Side-chain changes in a nanobody directed at a sulfur relay protein

The target was a bacterial sulfur relay protein of the TusE/DsrC/DsvC family.

Target sequence: MKVGGEDMAYHVRLKDKRYLLTEKDYLVNVEAWDSEIRDWLADRVGVELAQEHLDAIEFIRNTYTKRKTHPNPRVIAANLAKKYGPDKGSLRHFYSLFPKGVQQAFAIAGVPMQGFCF

Starting nanobody (VHH), numbered sequentially along the chain: DVQLVESGGGLVQPGGSLRLSCAASGRTSGLRNVGWFRQAPGKEREFIGAINWINNSEYYALSEYGRFTISRDNSKNTLYLQMNSLRPEDTAVYYCAASTSRERITVENADYWGQGTLVTVSS

Predicted complex (target, then binder):
């Protein structure tokens, strides 16, 4: 199986950095993630990032860093409620931030998608 | 209602360089991706690289290892392809293409194509 192969991947140049992406537009190297590729990915998927999005993305990345897992939408929303109040902890609010589902959030967060079932 | 005109093709020796231009005109305000493709004789049209017209980020086929560089002249609505260290296998018709989609540009989703410019790399 080719991940990052010539037929299955491409690269993006942002300023002086090069980012390798899969054909489905996921970042290959989680360690290369920064605000430049974050914003590029958000534009590609059609999400305008506000502070709530950034907080969700940070939580997703921290969860991956600490546990090597991805939080589901309910867990992400519950984390947002800690900062923004319980009315922001609903699945309805989560989908207002990421209308096409949690996969938008994972793509922008640049976390690995291989081997995970959703 | 968008026209793309490529120029700059020609005959060049192996190891040489060439700069292609793509002038975009018409209703260009809706373009989101503009890029370069090529088609060698008997082969499928293949992606080289493109620029996101909104944020000016560049992206390239994985097989391109830095010999080709894409740039944009905002004041002239022009996309460039700088090709260095040319090889005979780079001989092809080079096409400019544009799309209005947020998705990366592909042969399948390009909305507009130029007529192409021939590049021949031969001793």
């Amino acid at each position: 199986m080719k991940v990052g192969g010539e037929d299955m991947a491409y690269h993006v140049r942002l300023k002086d950095k090069r980012y390798l992406l899969t054909e489905k537009d996921y970042l290959v190297n989680v360690e290369a993630w920064d605000s430049e590729i974050r914003d590029w990915l958000a534009d590609r998927v059609g999400v305008e990032l506000a502070q709530e999005h950034l907080d969700a993305i940070e939580f997703i990345r921290n969860t991956y860093t600490k546990r090597k897992t991805h939080p589901n939408p309910r867990v992400i929303a519950a984390n947002l409620a800690k900062k923004y109040g319980p009315d922001k902890g609903s699945l309805r609010h989560f989908y207002s931030l990421f209308p096409k589902g949690v996969q938008q959030a994972f793509a922008i967060a640049g976390v690995p998608m291989q081997g995970f079932c959703f | 209602d968008v026209q793309l005109v490529e120029s700059g093709g020609g005959l060049v020796q192996p190891g040489g360089s060439l700069r292609l231009s793509c002038a975009a005109s018409g209703r260009t305000s809706g373009l989101r991706n503009v890029g370069w493709f090529r088609q060698a004789p008997g082969k499928e049209r293949e992606f080289i690289g493109a620029i996101n017209w909104i944020n000016n980020s560049e992206y390239y086929a994985l097989s391109e290892y830095g010999r080709f560089t894409i740039s944009r002249d905002n004041s002239k609505n022009t996309l460039y392809l700088q090709m260095n260290s040319l090889r005979p296998e780079d001989t092809a018709v080079y096409y400019c293409a544009a799309s209005t989609s947020r998705e990366r540009i592909t042969v399948e989703n390009a909305d507009y194509w130029g007529q192409g410019t021939l590049v021949t790399v031969s001793s």

All structures and outcomes described here came from computational prediction, not from laboratory measurement.

The first variant, Y59R in CDR2, scored below the starting design, which remained the reference for comparison. Tyr59 had rested against the target's Tyr10 and Val12. With arginine, the nanobody could not be placed reliably, so no contacts were available to explain the decline.

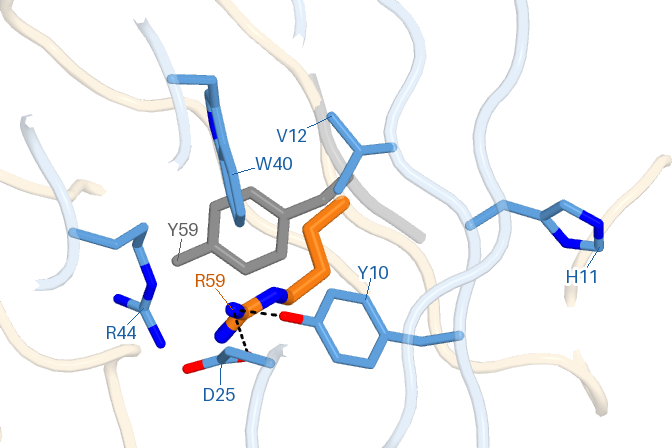
Y59R near target Tyr10, Val12, Asp25 and Arg44, with the old side chain gray, the new one orange and target residues blue. Dashes in these pictures mark polar contacts in a single prediction; only those that persist from model to model count as bonds in the text.

With N52D, also in CDR2, the nanobody was expected to be a much stronger binder. Asn52 had hydrogen bonded to target Asp43, whereas aspartate lay against the neighboring Arg44 and formed a salt bridge with it. The binder also gained hydrogen bonds from Asn33 and the Arg102 backbone to target Arg44, and from Tyr65 to target Arg18. These gains apparently outweighed the like charge of Asp43 nearby, and this variant became the reference.

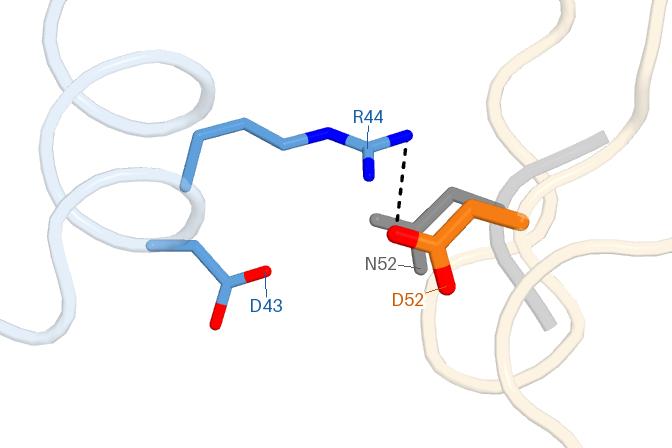
N52D beside target Asp43 and Arg44.

The CDR3 change R104Y scored below the new reference. Arg104 had contacted three target residues, lying against Tyr10, hydrogen bonding to the Glu23 backbone and pairing with Asp25. Tyrosine touched Tyr10 and Glu23 but made neither polar interaction, suggesting that bulk could not replace a positive charge at this acidic loop.

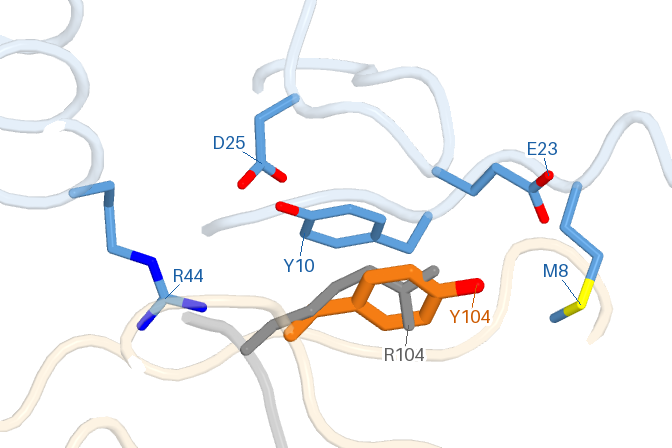
R104Y with target Tyr10, Glu23 and Asp25.

Combining D52W and Y59A in CDR2 gave a variant that scored far below the reference. Tryptophan lay against target Trp40 and Arg44 but could form no salt bridge, while alanine reached target Tyr10 but not Val12. The binder's Arg32 also lost its salt bridge to target Asp43. The cost could not be divided between the two changes.

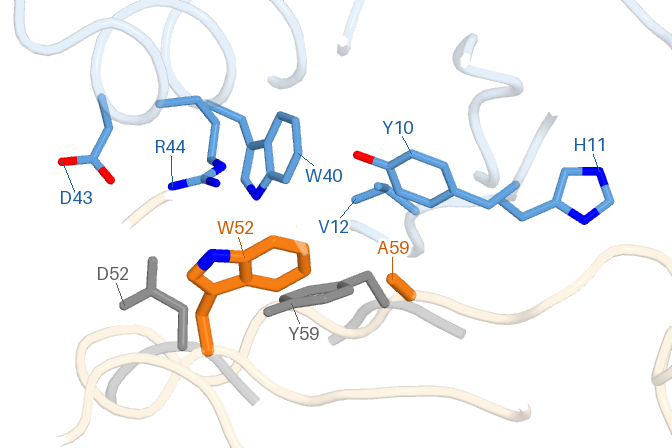
D52W and Y59A among target Tyr10, Val12, Trp40 and Arg44.

N33M, in CDR1, was expected to make a weaker binder. Methionine only grazed target Arg44, to which asparagine had hydrogen bonded, and the salt bridges from binder Asp52 to Arg44 and from binder Arg102 to target Asp43 disappeared. A short polar side chain here probably helped to organize the surrounding charged contacts.

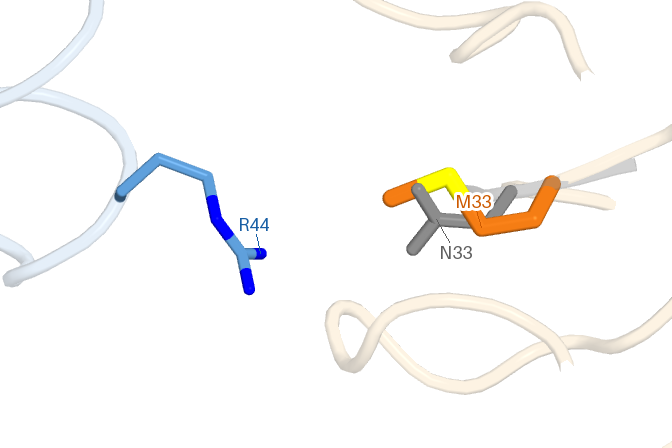
N33M next to target Arg44.

A variant carrying R32S in CDR1 and N55R in CDR2 scored far below the reference. Serine gave up the salt bridge between Arg32 and target Asp43. Arg55, replacing an asparagine that made little contact, formed its own bridge to Asp43 but brought positive charge close to target Arg44, which lost its hydrogen bond to binder Asn33. Supplying Asp43 with a different partner was evidently not enough.

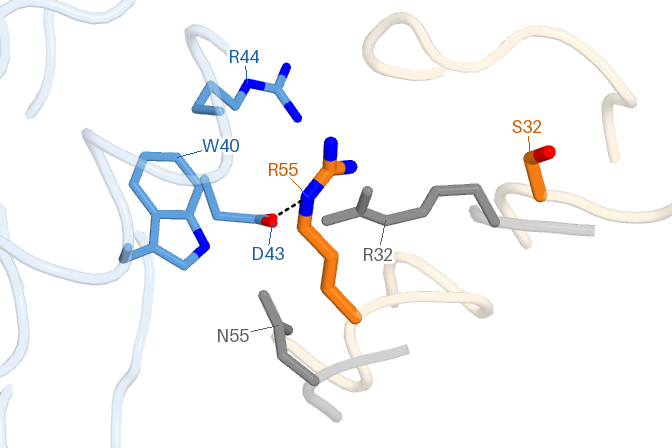
R32S and N55R with target Trp40, Asp43 and Arg44.

Together, Y59T in CDR2 and R102L in CDR3 were expected to weaken binding. Threonine still contacted target Tyr10 and Val12. Leucine kept the backbone hydrogen bond to target Arg44 but lost arginine's contacts with target Asp43 and Gly46, and binder Asp52 no longer paired with Arg44. The lost contacts pointed toward position 102, although neither change was tested alone.

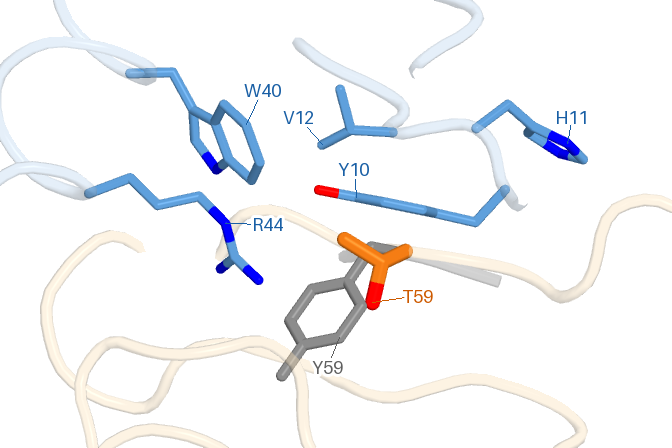
Y59T near target Tyr10, His11 and Val12.

On its own, the CDR2 change N55V scored far below the reference. Asn55 had only brushed target Trp40 and Asp43, whereas valine pressed against Asp43. That residue lost its salt bridge to binder Arg102, and binder Asn33 lost its hydrogen bond to target Arg44. A branched, nonpolar group beside the carboxylate may have disturbed this polar network.

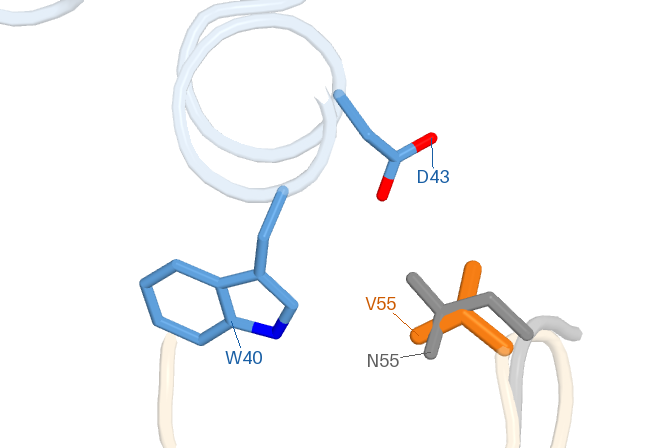
N55V beside target Trp40 and Asp43.

A much weaker binder was expected from R32Y in CDR1. Arginine had formed a salt bridge with target Asp43, while tyrosine found no lasting contact, and the binder's hydrogen bonds from Asn33 and Tyr65 were lost as well. In agreement with the variant containing R32S, this suggested that the position needed a long, positively charged side chain.

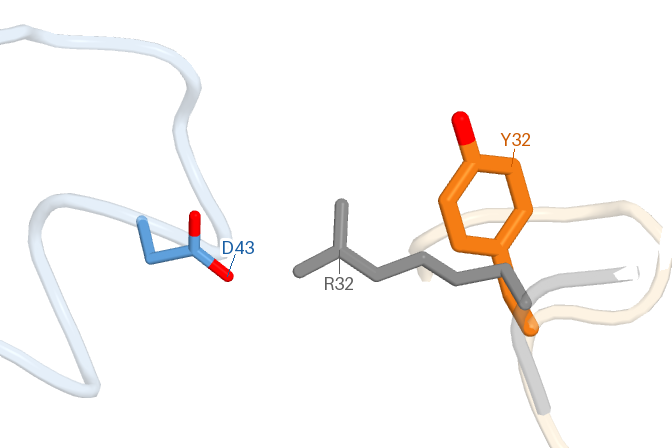
R32Y with target Asp43.

The pair N55Y in CDR2 and R102Y in CDR3 scored far below the reference. Both original residues had been near target Asp43, Asn55 only marginally and Arg102 through a salt bridge and a hydrogen bond. The prediction gave no dependable arrangement for this complex, leaving the role of each tyrosine unresolved.

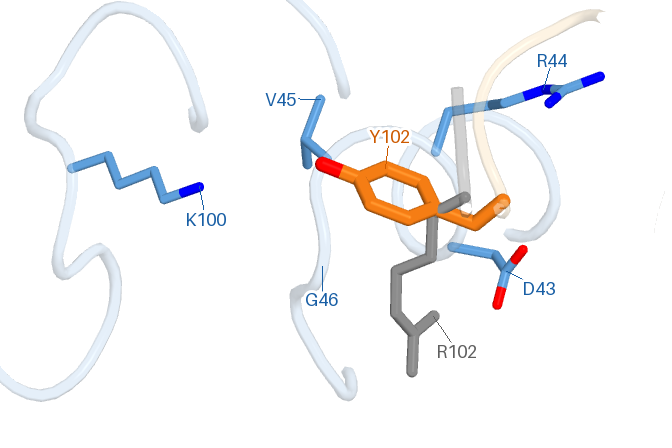
R102Y near target Asp43, Arg44 and Gly46.

Reversing a CDR3 charge with R104D was expected to give a much weaker binder. No trustworthy placement emerged, so the new contacts were unknown. Aspartate would plausibly be repelled by target Asp25, arginine's former partner, which fitted a larger penalty than that seen with neutral tyrosine.

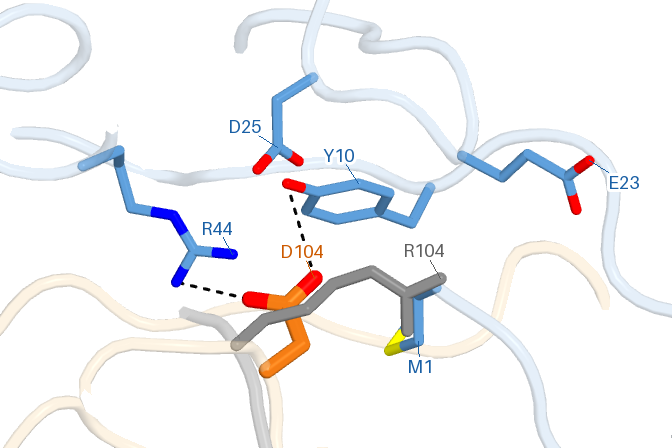
R104D among target Tyr10, Glu23 and Asp25.

When N55M in CDR2 was joined by E103G in CDR3, the variant scored below the reference. Both positions had made only glancing contact before. Methionine now lay against target Trp40 and Asp43, and the glycine backbone hydrogen bonded to target Arg44. However, binder Arg102 lost its own backbone bond to Arg44, and binder Tyr65 its bond to target Arg18, so the new contacts may have come at the expense of better ones.

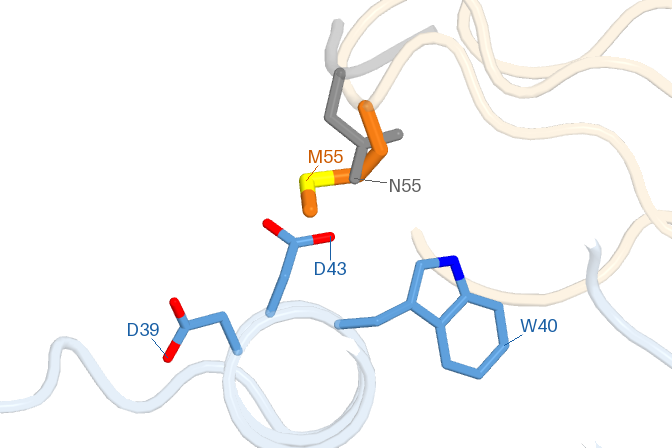
N55M with target Asp39, Trp40 and Asp43.

The CDR2 changes D52W and S57F together scored far below the reference. They removed the side chains that had formed a salt bridge with target Arg44 and a hydrogen bond with target Trp40, respectively, and the complex could not be modelled with confidence. Both variants containing Trp52 thus fared badly, consistent with a need for aspartate, although neither isolated that change.

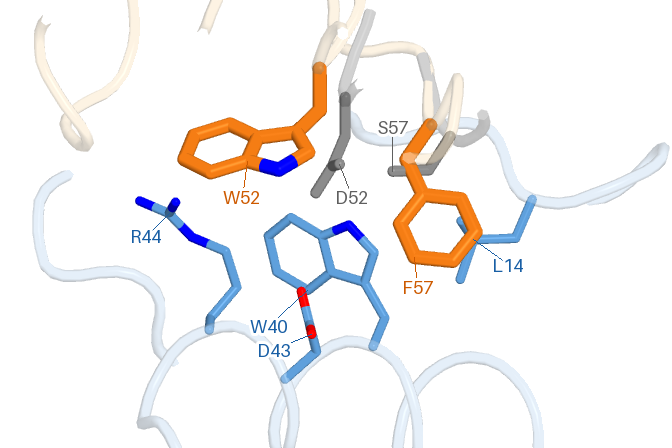
D52W and S57F near target Leu14, Trp40, Asp43 and Arg44.

Y59R was tried again, now in the presence of Asp52, and scored about level with the reference. Like tyrosine, arginine lay against target Tyr10 and Val12, and it added a salt bridge to target Asp25. It also approached target Arg44, which lost its bonds to binder Asn33 and Asp52. Gains and losses seemed to cancel, and the change was not kept. Its different outcome in the starting design showed how an effect could depend on the surrounding sequence.

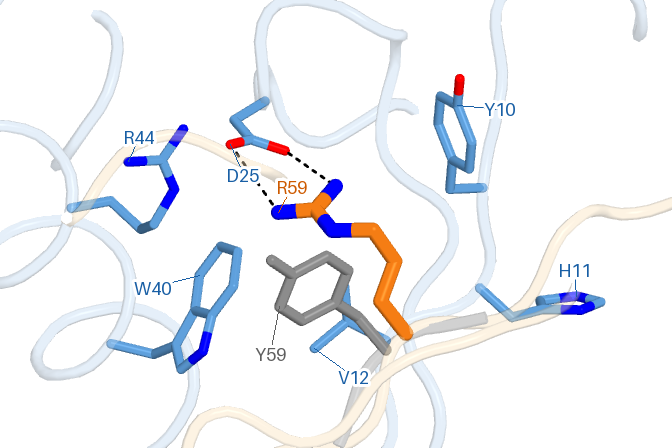
Y59R with target Tyr10, Val12, Asp25 and Arg44.

The CDR3 variant R102E was expected to be a far weaker binder. Glutamate preserved the backbone hydrogen bond to target Arg44, as leucine had, but none of arginine's contacts with target Asp43 or Gly46. Binder Asn33 also lost its bond to Arg44. The value of Arg102 therefore appeared to lie in its side chain, whose charge complemented Asp43.

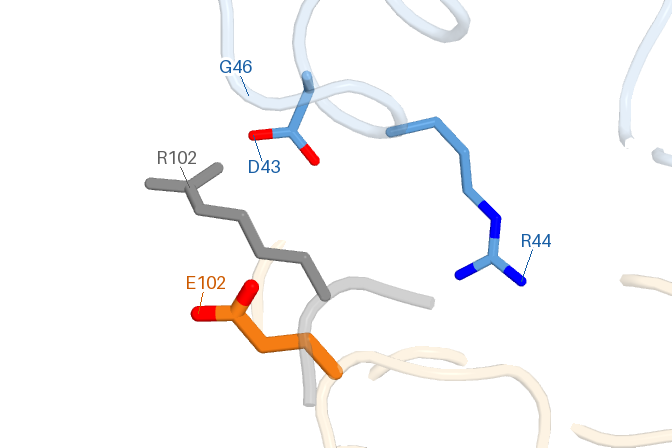
R102E beside target Asp43, Arg44 and Gly46.

N33D in CDR1, combined with E103A in CDR3, scored above the reference, and both changes were carried forward. Aspartate turned the hydrogen bond with target Arg44 into a salt bridge, giving that residue a second acidic partner alongside binder Asp52. Alanine, like the glutamate before it, scarcely reached Arg44, while binder Arg104 gained a hydrogen bond to target Tyr10. The new salt bridge was the likeliest explanation, but a contribution from E103A could not be excluded.

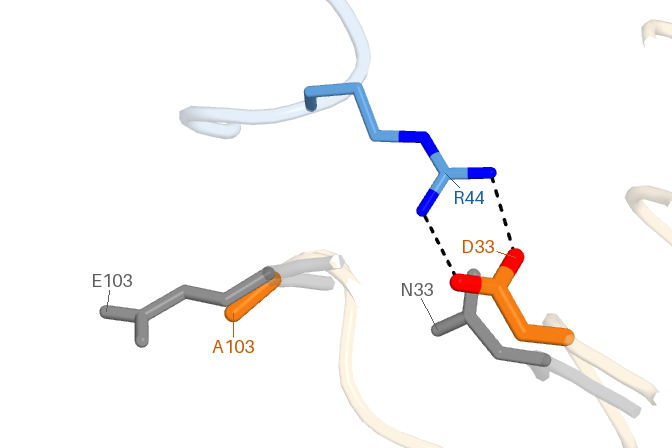
N33D and E103A around target Arg44.

Against this updated reference, S57V in CDR2 left the expected binding essentially unchanged and was not retained. Valine exchanged serine's hydrogen bond to target Trp40 for nonpolar contact with target Leu14 and Trp40, while binder Asp52 gained a hydrogen bond to Trp40. Either small side chain seemed to be accommodated.

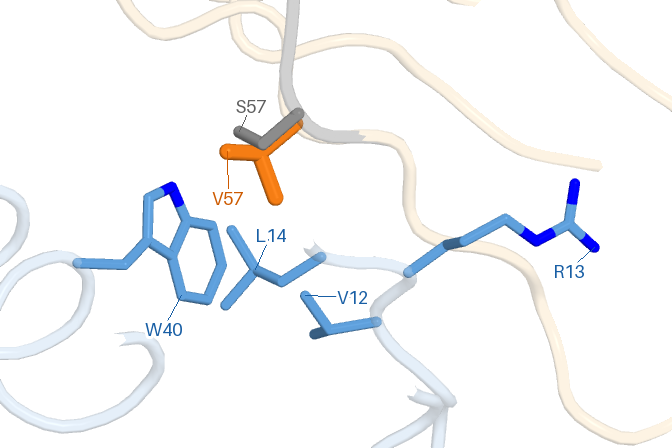
S57V near target Val12, Arg13, Leu14 and Trp40.

The best design overall carried N33D, N52D and E103A. Its interface was modelled with confidence, and it was expected to be a much stronger binder than the starting nanobody.

Final sequence: DVQLVESGGGLVQPGGSLRLSCAASGRTSGLRDVGWFRQAPGKEREFIGAIDWINNSEYYALSEYGRFTISRDNSKNTLYLQMNSLRPEDTAVYYCAASTSRARITVENADYWGQGTLVTVSS

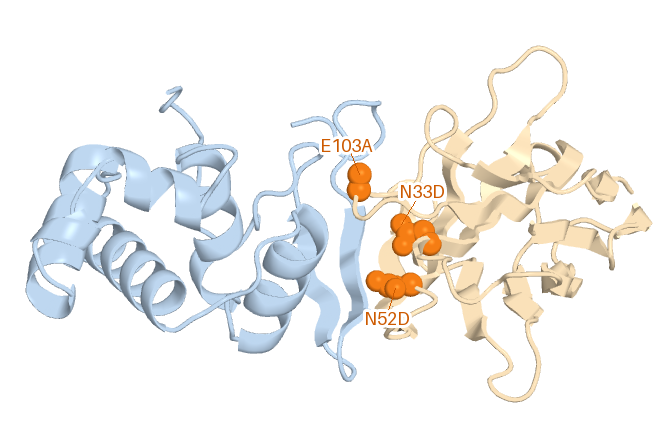
The whole final complex, with the target pale blue, the binder pale orange and side chains differing from the start as orange spheres.

Taken together, the predictions favored a binder that matched the adjacent, opposite charges of Asp43 and Arg44 on a target helix. Aspartates at binder positions 33 and 52 paired with Arg44, and arginines at 32 and 102 with Asp43, while another arginine at 104 engaged the target's Glu23 and Asp25. Binder Glu58, Tyr60 and Leu62 made backbone hydrogen bonds with target Arg13, His11 and Ala9, but their side-chain preferences were never tested.

The predictions also favored keeping tyrosine at binder position 59 against target Tyr10 and Val12, with arginine comparable only when Asp52 was present, along with serine or valine at 57 and asparagine at 55. They disfavored removing or reversing the three arginine charges and placing hydrophobic bulk at 33, 52 or 55. Added contacts generally brought no benefit when they disrupted the network around the target's Asp43 and Arg44.